Researcher: The target is a Hikeshi-like N-terminal domain-containing protein from Pancrustacea, possibly just one domain of it: MLGIIVSGRLVQTDFQQIYENQFLINVPDADNVNHIVIFLTGAIPFPEGTGGAVYFSWPDPSAPPNWQFLGYISNTKPSAIFKISSLKKNHEFENSNLSIFGVDKISHVAQIGISVEPLTKLLSNLLQLCLL

The starting nanobody, numbered sequentially along its chain, is: QVQLQESGGGLVQAGGSLRLSCTYSGQTSGIYSIGWFRQAPGKERETVATILWFNGGTQYADAVKGRFTISRDNAKDTVYLEMNSLKPEDTAVYYCASITIHIGRPSEYNWGQGTQVTVSS

Here is the predicted structure of the unmutated complex.
Amino acid sequence: MLGIIVSGRLVQTDFQQIYENQFLINVPDADNVNHIVIFLTGAIPFPEGTGGAVYFSWPDPSAPPNWQFLGYISNTKPSAIFKISSLKKNHEFENSNLSIFGVDKISHVAQIGISVEPLTKLLSNLLQLCLL
Amino acid sequence: QVQLQESGGGLVQAGGSLRLSCTYSGQTSGIYSIGWFRQAPGKERETVATILWFNGGTQYADAVKGRFTISRDNAKDTVYLEMNSLKPEDTAVYYCASITIHIGRPSEYNWGQGTQVTVSS
């Protein structure tokens, strides 16, 4: 069982299970969200030898989702903080230097995905991020 | 697996209107978006309109903006394409397709069989 903390908001535990080992939560009004905490509530552990890969997506009706790996949690690392602010700015903020007057305050929804995977695979993904 | 079935195609005169329906079933928990696509004879398939599942955000091809409307009716498990002010250039096979989320992996497309739309001059 999974939870998410966003600063200034109530704790959410309403992850949607979309497949056996995949869990999704929408974070509304996410334009001003800079960090999230993902954690195990302690009710249900990950299966032995597995952990939760944490992914971020910024949905766009014109394209399929682009999942960005943030890191992981596990039974021995049951919580972690993830920065998401820079991921949003690279794709949208720099291309919209329009006038402040008349700008709609439409806040975007961020998607946070958790994929339960073997720990050996999660360590491989982290090494790839470090080498880039 | 998401299963999609289109209906509502047919012959219509230029300037007329037509409503396409896409009924979805099966494992819908992972749907990211449903969209309408079209392929005219001798041309490549192109996106017509898409709707995001979680918030209803829409996108339209420039050629159909202001004439076509995509919408979703959750009670009927159906996505609609309302086509107004139809032109002969809109003649094509129209396909409904879904994009299904796989977290950390490439998304999956599921396609309907298509429905013919013919706009006579």
């Amino acid at each position: 069982m999974l939870g998410i903390i966003v600063s200034g908001r109530l704790v959410q535990t309403d992850f949607q299970q979309i497949y056996e080992n995949q869990f999704l939560i929408n974070v509304p009004d996410a334009d001003n969200v800079n960090h999230i905490v993902i954690f195990l509530t302690g009710a249900i552990p990950f299966p032995e030898g597995t952990g939760g890969a944490v992914y971020f997506s910024w949905p766009d009706p014109s394209a399929p989702p682009n999942w960005q790996f943030l890191g992981y949690i596990s039974n021995t690392k049951p919580s972690a903080i993830f920065k998401i602010s820079s991921l949003k700015k690279n794709h949208e903020f720099e291309n919209s230097n329009l006038s402040i007057f008349g700008v709609d305050k439409i806040s975007h929804v961020a998607q946070i995905g958790i994929s339960v995977e073997p720990l050996t695979k999660l360590l491989s993904n982290l090494l790839q991020l470090c080498l880039l | 697996q998401v299963q999609l079935q289109e209906s509502g195609g047919g012959l219509v005169q230029a300037g007329g209107s037509l409503r396409l329906s896409c009924t979805y079933s099966g494992q819908t928990s992972g749907i990211y978006s449903i969209g309408w696509f079209r392929q005219a004879p001798g041309k490549e398939r192109e996106t017509v309109a898409t709707i995001l599942w979680f918030n209803g955000g829409t996108q339209y091809a420039d050629a159909v903006k202001g004439r076509f409307t995509i919408s979703r009716d959750n009670a009927k498990d159906t996505v609609y394409l309302e086509m107004n002010s139809l032109k002969p250039e809109d003649t094509a096979v129209y396909y409904c397709a879904s994009i299904t989320i796989h977290i950390g992996r490439p998304s999956e497309y599921n396609w309907g069989q298509g429905t013919q739309v013919t706009v006579s001059s």

Modeller: Every structure and binding outcome here is a computed prediction, and none comes from measurement.

Researcher: In the binder, Thr50 hydrogen-bonds to the backbone of target Pro61, Gly57 grazes that proline, and Ser107 grazes target Pro64 and Pro65. Does the T50D/G57S/S107T variant weaken or strengthen the predicted association?

Modeller: It weakens it greatly. Thr107 rests on target Pro64, but the pose shifts: binder Asp50 moves against target Phe101, and binder Tyr32 and Phe54 lose target Pro59. Dislodging the binder from this proline-rich loop probably explains the loss.

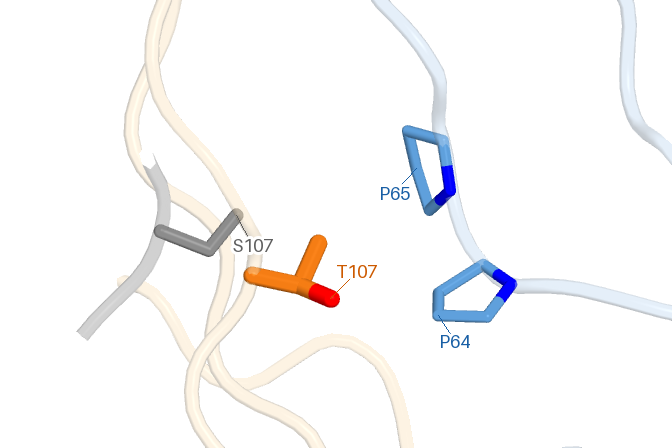
S107T beside target Pro64 and Pro65, with the old side chain gray, the new one orange and target residues blue. Dashes in these pictures mark polar contacts in a single prediction; the text follows the consensus of the predictions, so the two can differ.

Researcher: Binder Ser29 hydrogen-bonds with target Gln16 and Ile18, while binder Gly104 skims target Tyr55 and Trp67. Is S29T/G104D a predicted improvement on the baseline, still the starting design?

Modeller: No, a regression. Thr29 packs against target Ile18 without the serine's hydrogen bonds. Asp104 bonds to target Gln22 but sits near target Glu117, so repulsion between like charges may add to the cost.

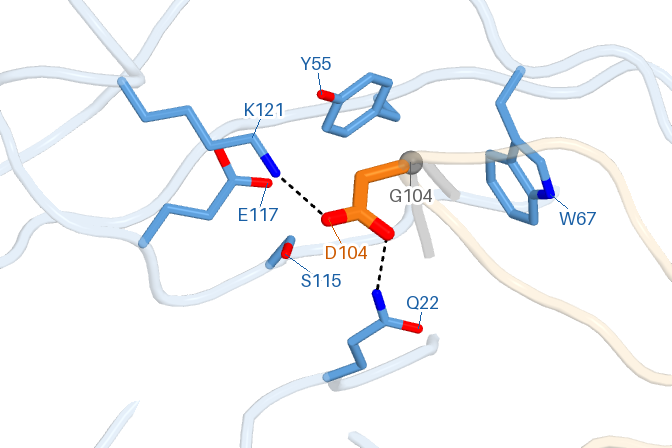
G104D near target Gln22, Tyr55, Trp67 and Glu117.

Researcher: Binder Ile99 lies against target Pro64, and binder Gly104 and Ser107 make only glancing contacts. If I99L/G104L/S107N were the only difference from the baseline, would predicted binding remain the same?

Modeller: No, it would decrease. Leu99 keeps target Pro64, Leu104 meets target Tyr55 and Glu117, and Asn107 meets target Pro65, while binder Ser29 loses its bond to target Ile18. The added packing doesn't pay, perhaps because the CDR3 loop benefits from glycine's flexibility at 104.

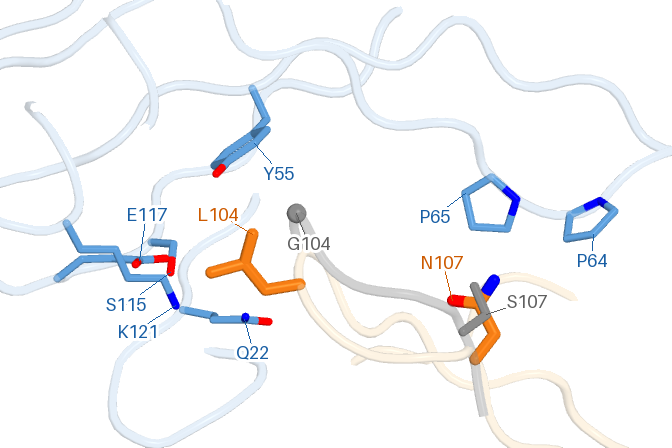
G104L and S107N with target Tyr55, Glu117, Pro64 and Pro65.

Researcher: Binder Tyr32 packs against target Pro59, Pro64 and Pro65 and hydrogen-bonds to the backbone of target Asp60 and Ala63. Binder Leu52 covers target Asp60 and Pro61, and binder Gly104 hardly touches anything. Predicted gain, loss or no change from Y32P/L52T/G104A?

Modeller: A large loss, with no reliable pose to inspect. Proline has neither tyrosine's aromatic ring nor its hydroxyl, and threonine offers less nonpolar surface than leucine, so both could loosen the hold on the target loop.

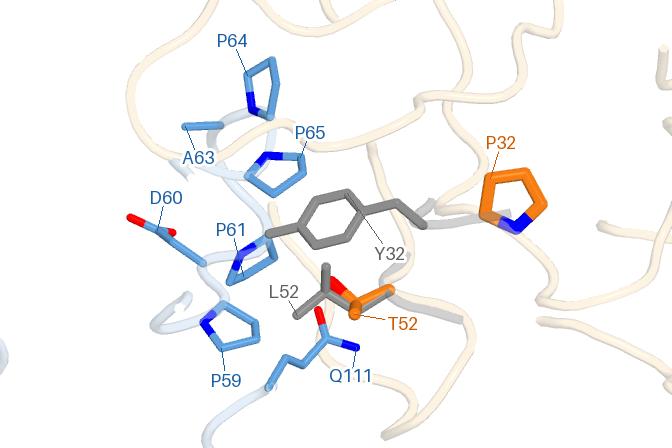
Y32P and L52T laid onto the baseline's pose, near target Pro59, Asp60, Pro61 and Pro64.

Researcher: Y32I/S107M/Y109M replaces that same tyrosine, plus binder Ser107 and Tyr109, which both brush target Pro64. Does it weaken or strengthen the modelled association?

Modeller: It weakens it sharply, and the binder's placement is uncertain. Isoleucine is hydrophobic, but its side chain cannot hydrogen-bond to the loop's backbone. That is a plausible cause, though the methionines may contribute.

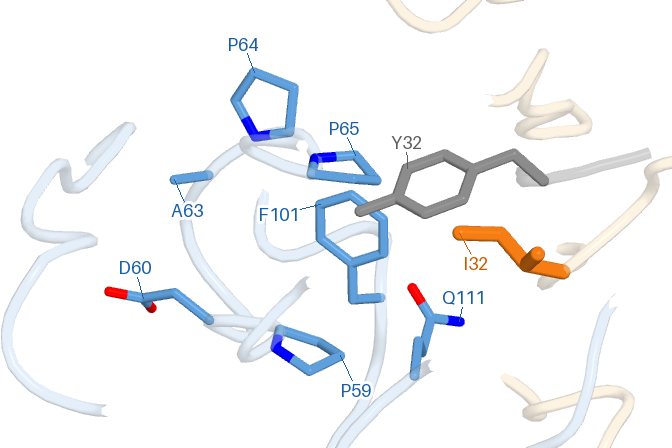
Y32I beside target Pro59, Asp60, Ala63, Pro64 and Pro65.

Researcher: Binder Phe54 contacts target Pro59, Val109 and Gln111. Binder Ile103 sits among target Ile18, Gln22, Tyr55, Trp67 and Gly113, with a backbone hydrogen bond to Gln22. With binder Tyr32 also leaving its proline loop, does Y32W/F54N/I103L improve predicted binding?

Modeller: No, it is a major regression. Leu103 keeps most of its site and Asn54 bonds to target Gln16. Trp32, however, touches target Pro65 and Gln111 without the tyrosine's hydrogen bonds, and binder Thr50 and Leu52 lose target Pro61. New contacts around target Ile18 and Tyr19 apparently cannot compensate.

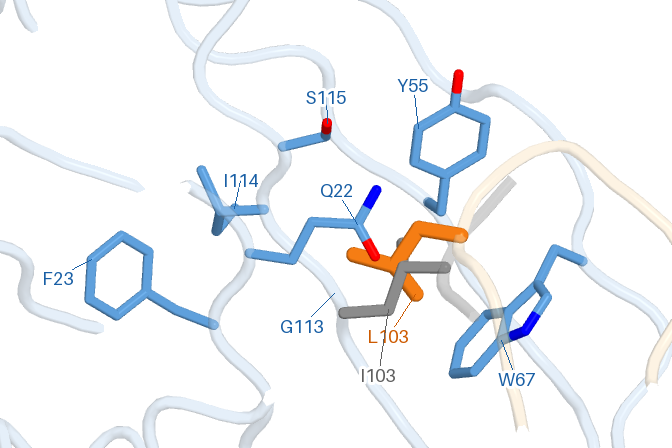
I103L among target Gln22, Tyr55, Trp67, Gly113 and Ser115.

Researcher: Binder Gly30 skims target Ile18 and Tyr19, binder Trp53 has no stable contact, and binder Ile103 occupies the site by target Trp67. With G30K/W53R/I103P as the only difference, would predicted binding stay the same?

Modeller: No, it would fall. Lys30 packs against target Tyr19, Arg53 finds no steady partner, and Pro103 keeps the isoleucine's contacts. Binder Ser29 loses its bond to target Ile18, but the contacts don't clearly explain the drop.

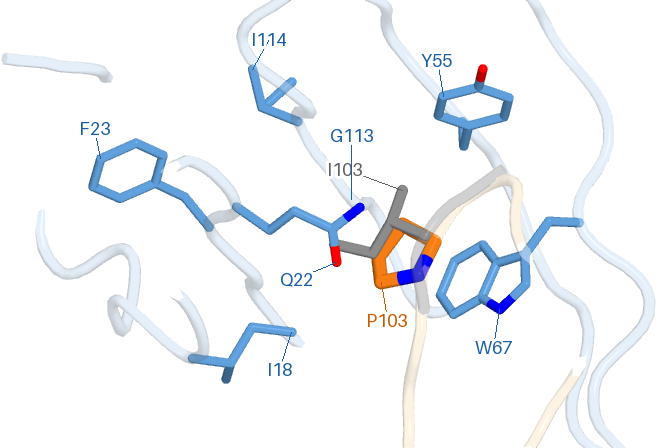
I103P among target Ile18, Gln22, Tyr55, Trp67 and Gly113.

Researcher: Binder Leu52 lies on target Asp60 and Pro61, binder Gln59 on target Pro61 and Ser62, and binder Ile103 against target Tyr55 and Trp67. Gain, loss or no change in the prediction from L52I/Q59E/I103K?

Modeller: A heavy loss, and no pose can be trusted. Lysine would bring a charge into a largely nonpolar site, and glutamate would add negative charge near target Asp60. Either could hurt, as could the altered branching at 52.

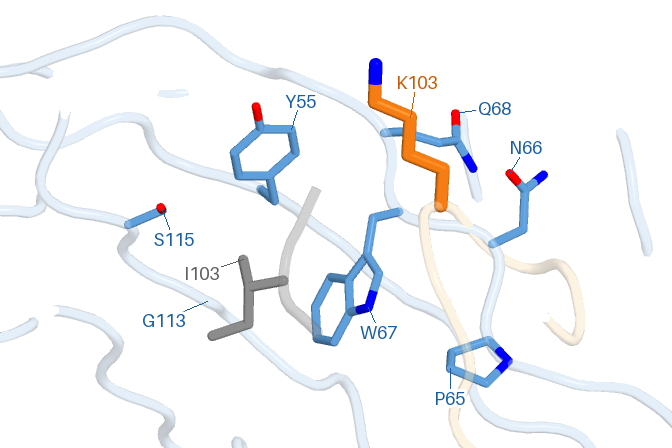
I103K laid onto the baseline's pose, near target Tyr55, Trp67 and Gly113.

Researcher: Binder Ser29 bonds with target Gln16 and Ile18. Binder Ile101 packs against target Ile18, Pro65 and Trp67, and its backbone bonds to target Tyr19. Does S29Y/I101W weaken or strengthen the predicted association?

Modeller: It weakens it severely, leaving no dependable pose. Both replacements are much larger and both would sit by target Ile18, so crowding is possible.

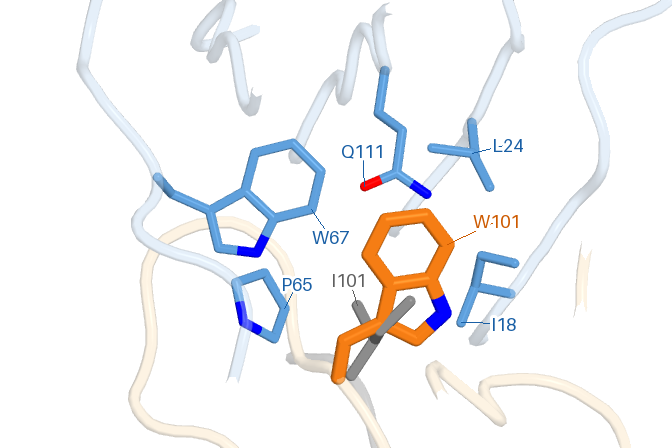
I101W near target Ile18, Leu24, Pro65 and Trp67.

Researcher: Binder Gly57 only brushes target Pro61, and binder Thr100 does the same with target Tyr19. Does G57R/T100L represent an improvement in predicted binding?

Modeller: Yes, an improvement, and it becomes the baseline. Arg57 packs against target Pro61 and Ile106, while Leu100 stays marginal. Arginine's long side chain probably helps by reaching surface that glycine cannot, though the two changes aren't tested apart.

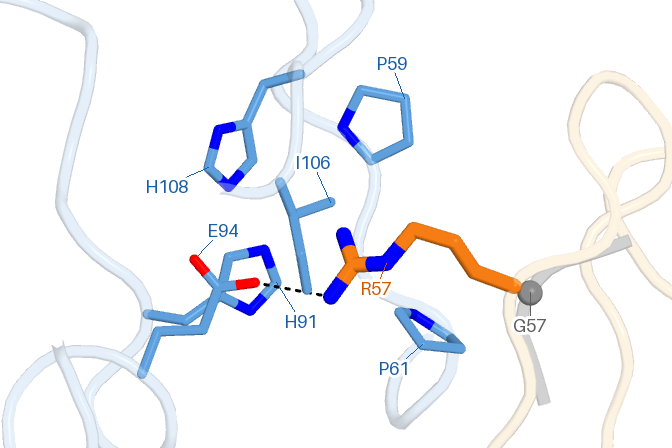
G57R near target Pro59, Pro61, Ile106 and His108.

Researcher: In this baseline, binder Ser29 bonds to the backbone of target Ile18, binder Phe54 contacts target Asn26, Pro59, Val109 and Gln111, and binder Ile101 contacts target Ile18, Tyr19 and Trp67. If S29L/F54V/I101F were the only difference, would predicted binding remain the same?

Modeller: No, it would increase, so all three changes carry forward. Leu29 packs against target Ile18, and Val54 keeps all its partners except Gln111. Phe101 adds target Leu24 and Pro65 while retaining the backbone bond to Tyr19. Binder Leu52 also gains target Pro59, though binder Ile99 loses Pro64. Phenylalanine may fill a hydrophobic hollow that tryptophan overfills, but the credit belongs to the set.

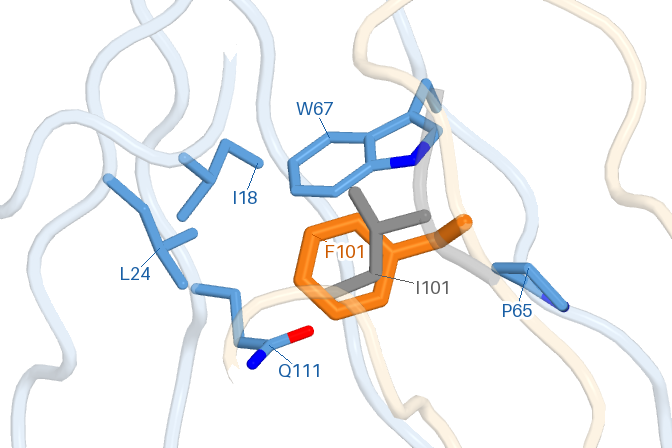
I101F among target Ile18, Leu24, Pro65 and Trp67.

Researcher: Binder Leu52 now spans target Pro59, Asp60 and Pro61, and binder Arg57 lies against target Pro61 and Ile106. Predicted gain, loss or no change from L52Y/R57G?

Modeller: A large loss, without a credible pose. Glycine gives up the arginine's reach, and tyrosine may fit poorly where leucine nestles against the loop.

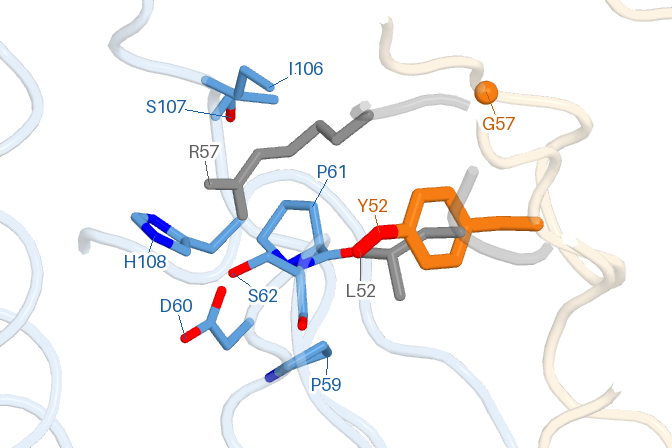
L52Y and R57G near target Pro59, Asp60, Pro61 and Ile106.

Researcher: Binder Leu29 rests on target Ile18, binder Tyr32 holds the proline loop, and binder Ile103 fills the site by target Trp67. Does L29N/Y32V/I103P weaken or strengthen the computed association?

Modeller: It weakens it greatly. Asn29 still touches target Ile18, but Val32 keeps only target Pro65, and Pro103 loses target Ile18, Gly113 and the bond to Gln22. Binder Phe101 and Ser107 also come off target Pro65. The smaller side chains seem to leave both patches underfilled.

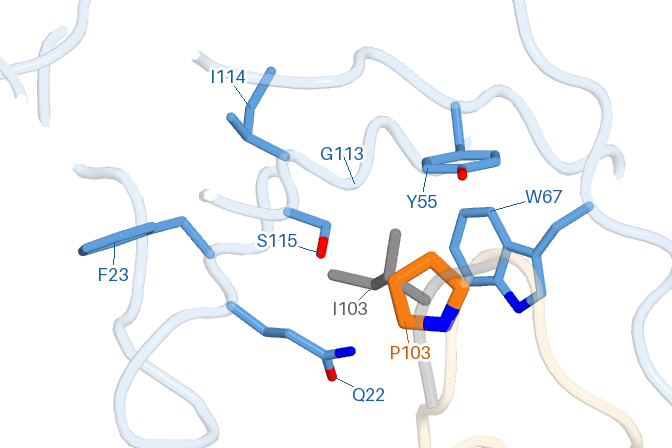
I103P beside target Gln22, Tyr55 and Trp67.

Researcher: L52T/R57S changes the two binder residues that share target Pro61 and extend to target Pro59 and Ile106. Is it a predicted improvement?

Modeller: No, a steep regression, and the pose is unresolved. Two short polar side chains probably cannot supply the nonpolar surface that leucine and the arginine's stem present to the proline.

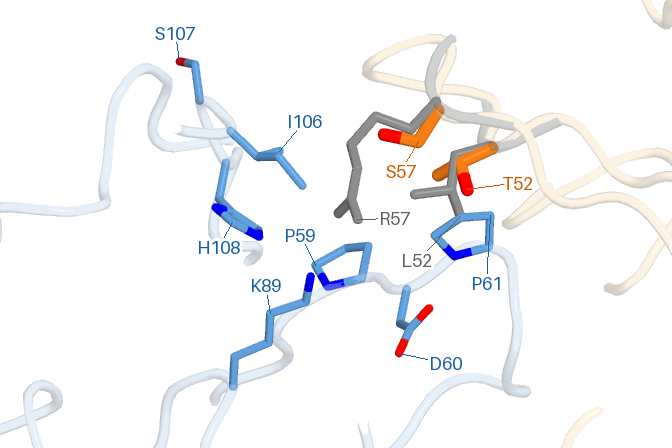
R57S and L52T laid onto the baseline's pose, near target Pro59, Pro61 and Ile106.

Researcher: Binder Tyr32 bonds to the backbone of target Asp60 and Ala63, and binder Thr50 to that of target Pro61. With only Y32M/T50H differing, would modelled binding remain the same?

Modeller: No, it would drop sharply, with no convincing pose. Both hydroxyls that engage the loop's backbone are gone, which may be the reason. Every variant replacing Tyr32 fares much worse, although each carries other changes too.

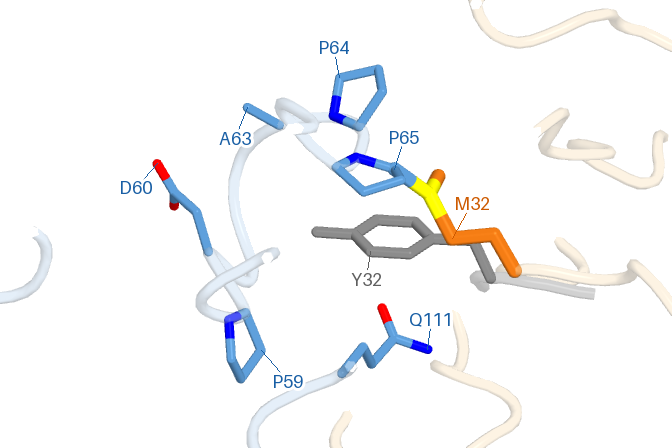
Y32M beside target Pro59, Asp60, Ala63, Pro64 and Pro65.

Researcher: Binder Leu52 covers target Pro59 through Pro61, and binder Gln59 contacts target Pro61 and Ser62. Gain, loss or no change expected from L52F/Q59P?

Modeller: A large loss. Phe52 touches only target Pro61, and the binder's new proline makes no lasting contact. Binder Tyr32 loses target Pro59, binder Thr50 its hydrogen bond, and binder Val54 target Asn26. The bulkier ring or a proline-distorted strand could be unseating these neighbours.

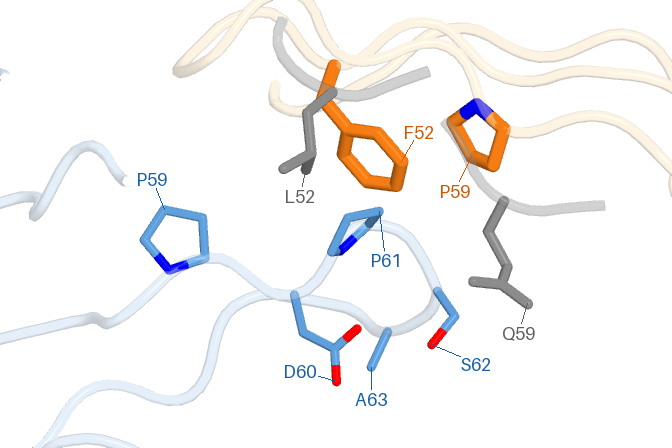
L52F and Q59P near target Pro59, Asp60, Pro61 and Ser62.

Researcher: Binder Val54 contacts target Asn26, Pro59 and Val109, binder Arg57 target Pro61 and Ile106, and binder Phe101 target Ile18, Leu24, Pro65 and Trp67. Does V54R/R57G/F101I weaken or strengthen the predicted association?

Modeller: It weakens it greatly. Arg54 only skims target Gln16 and Asn26, Gly57 has no steady partner, and Ile101 loses target Leu24 and Trp67. Binder Tyr32 and Thr50 each lose a hydrogen bond to the loop. The starting design also has Gly57 and Ile101, so a long charged residue at the largely nonpolar 54 site may be an additional burden.

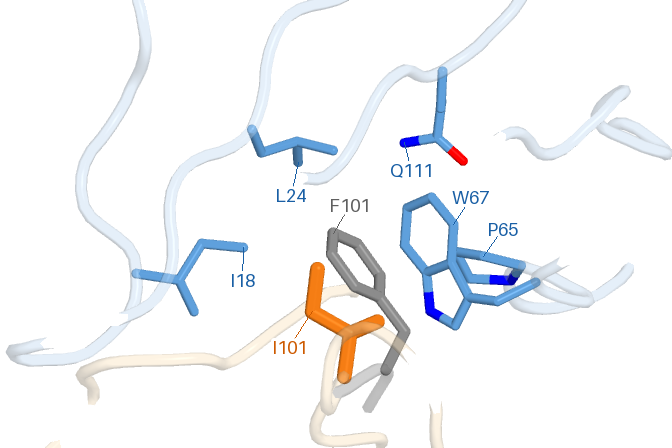
F101I near target Ile18, Leu24, Pro65 and Trp67.

Researcher: Which design comes out best overall?

Modeller: The one carrying S29L/F54V/G57R/T100L/I101F, predicted to bind far better than the start, with a confidently modelled interface: QVQLQESGGGLVQAGGSLRLSCTYSGQTLGIYSIGWFRQAPGKERETVATILWVNGRTQYADAVKGRFTISRDNAKDTVYLEMNSLKPEDTAVYYCASILFHIGRPSEYNWGQGTQVTVSS

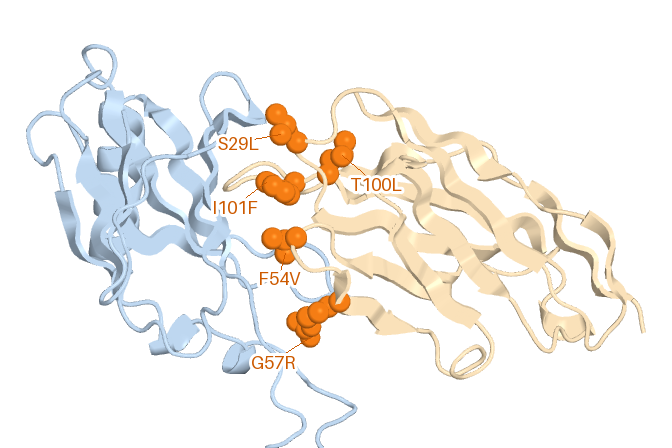
The whole final complex, with the target pale blue, the binder pale orange and side chains that differ from the start as orange spheres.

Researcher: What does this target want from a binder?

Modeller: The predictions favor holding two patches together. At the target's loop from Pro59 to Pro65, they favor binder Tyr32 for its ring and hydroxyl, Thr50 for a hydrogen bond to the loop's backbone, and Leu52 and Gln59 for close packing. Compact, nonpolar Val54 and long Arg57 extend that hold to target Val109 and Ile106.

At the patch around target Ile18, Leu24, Tyr55 and Trp67, they favor hydrophobic binder residues: Leu29, Phe101 and Ile103, the last two also making backbone hydrogen bonds, with glycine kept at 104.

They disfavor replacing binder Tyr32 or Leu52, shortening Arg57, putting charge at 54 or 103, placing an acid near target Glu117, and pairing very large rings at 29 and 101. Because every variant combines changes, these preferences for single positions remain inferences.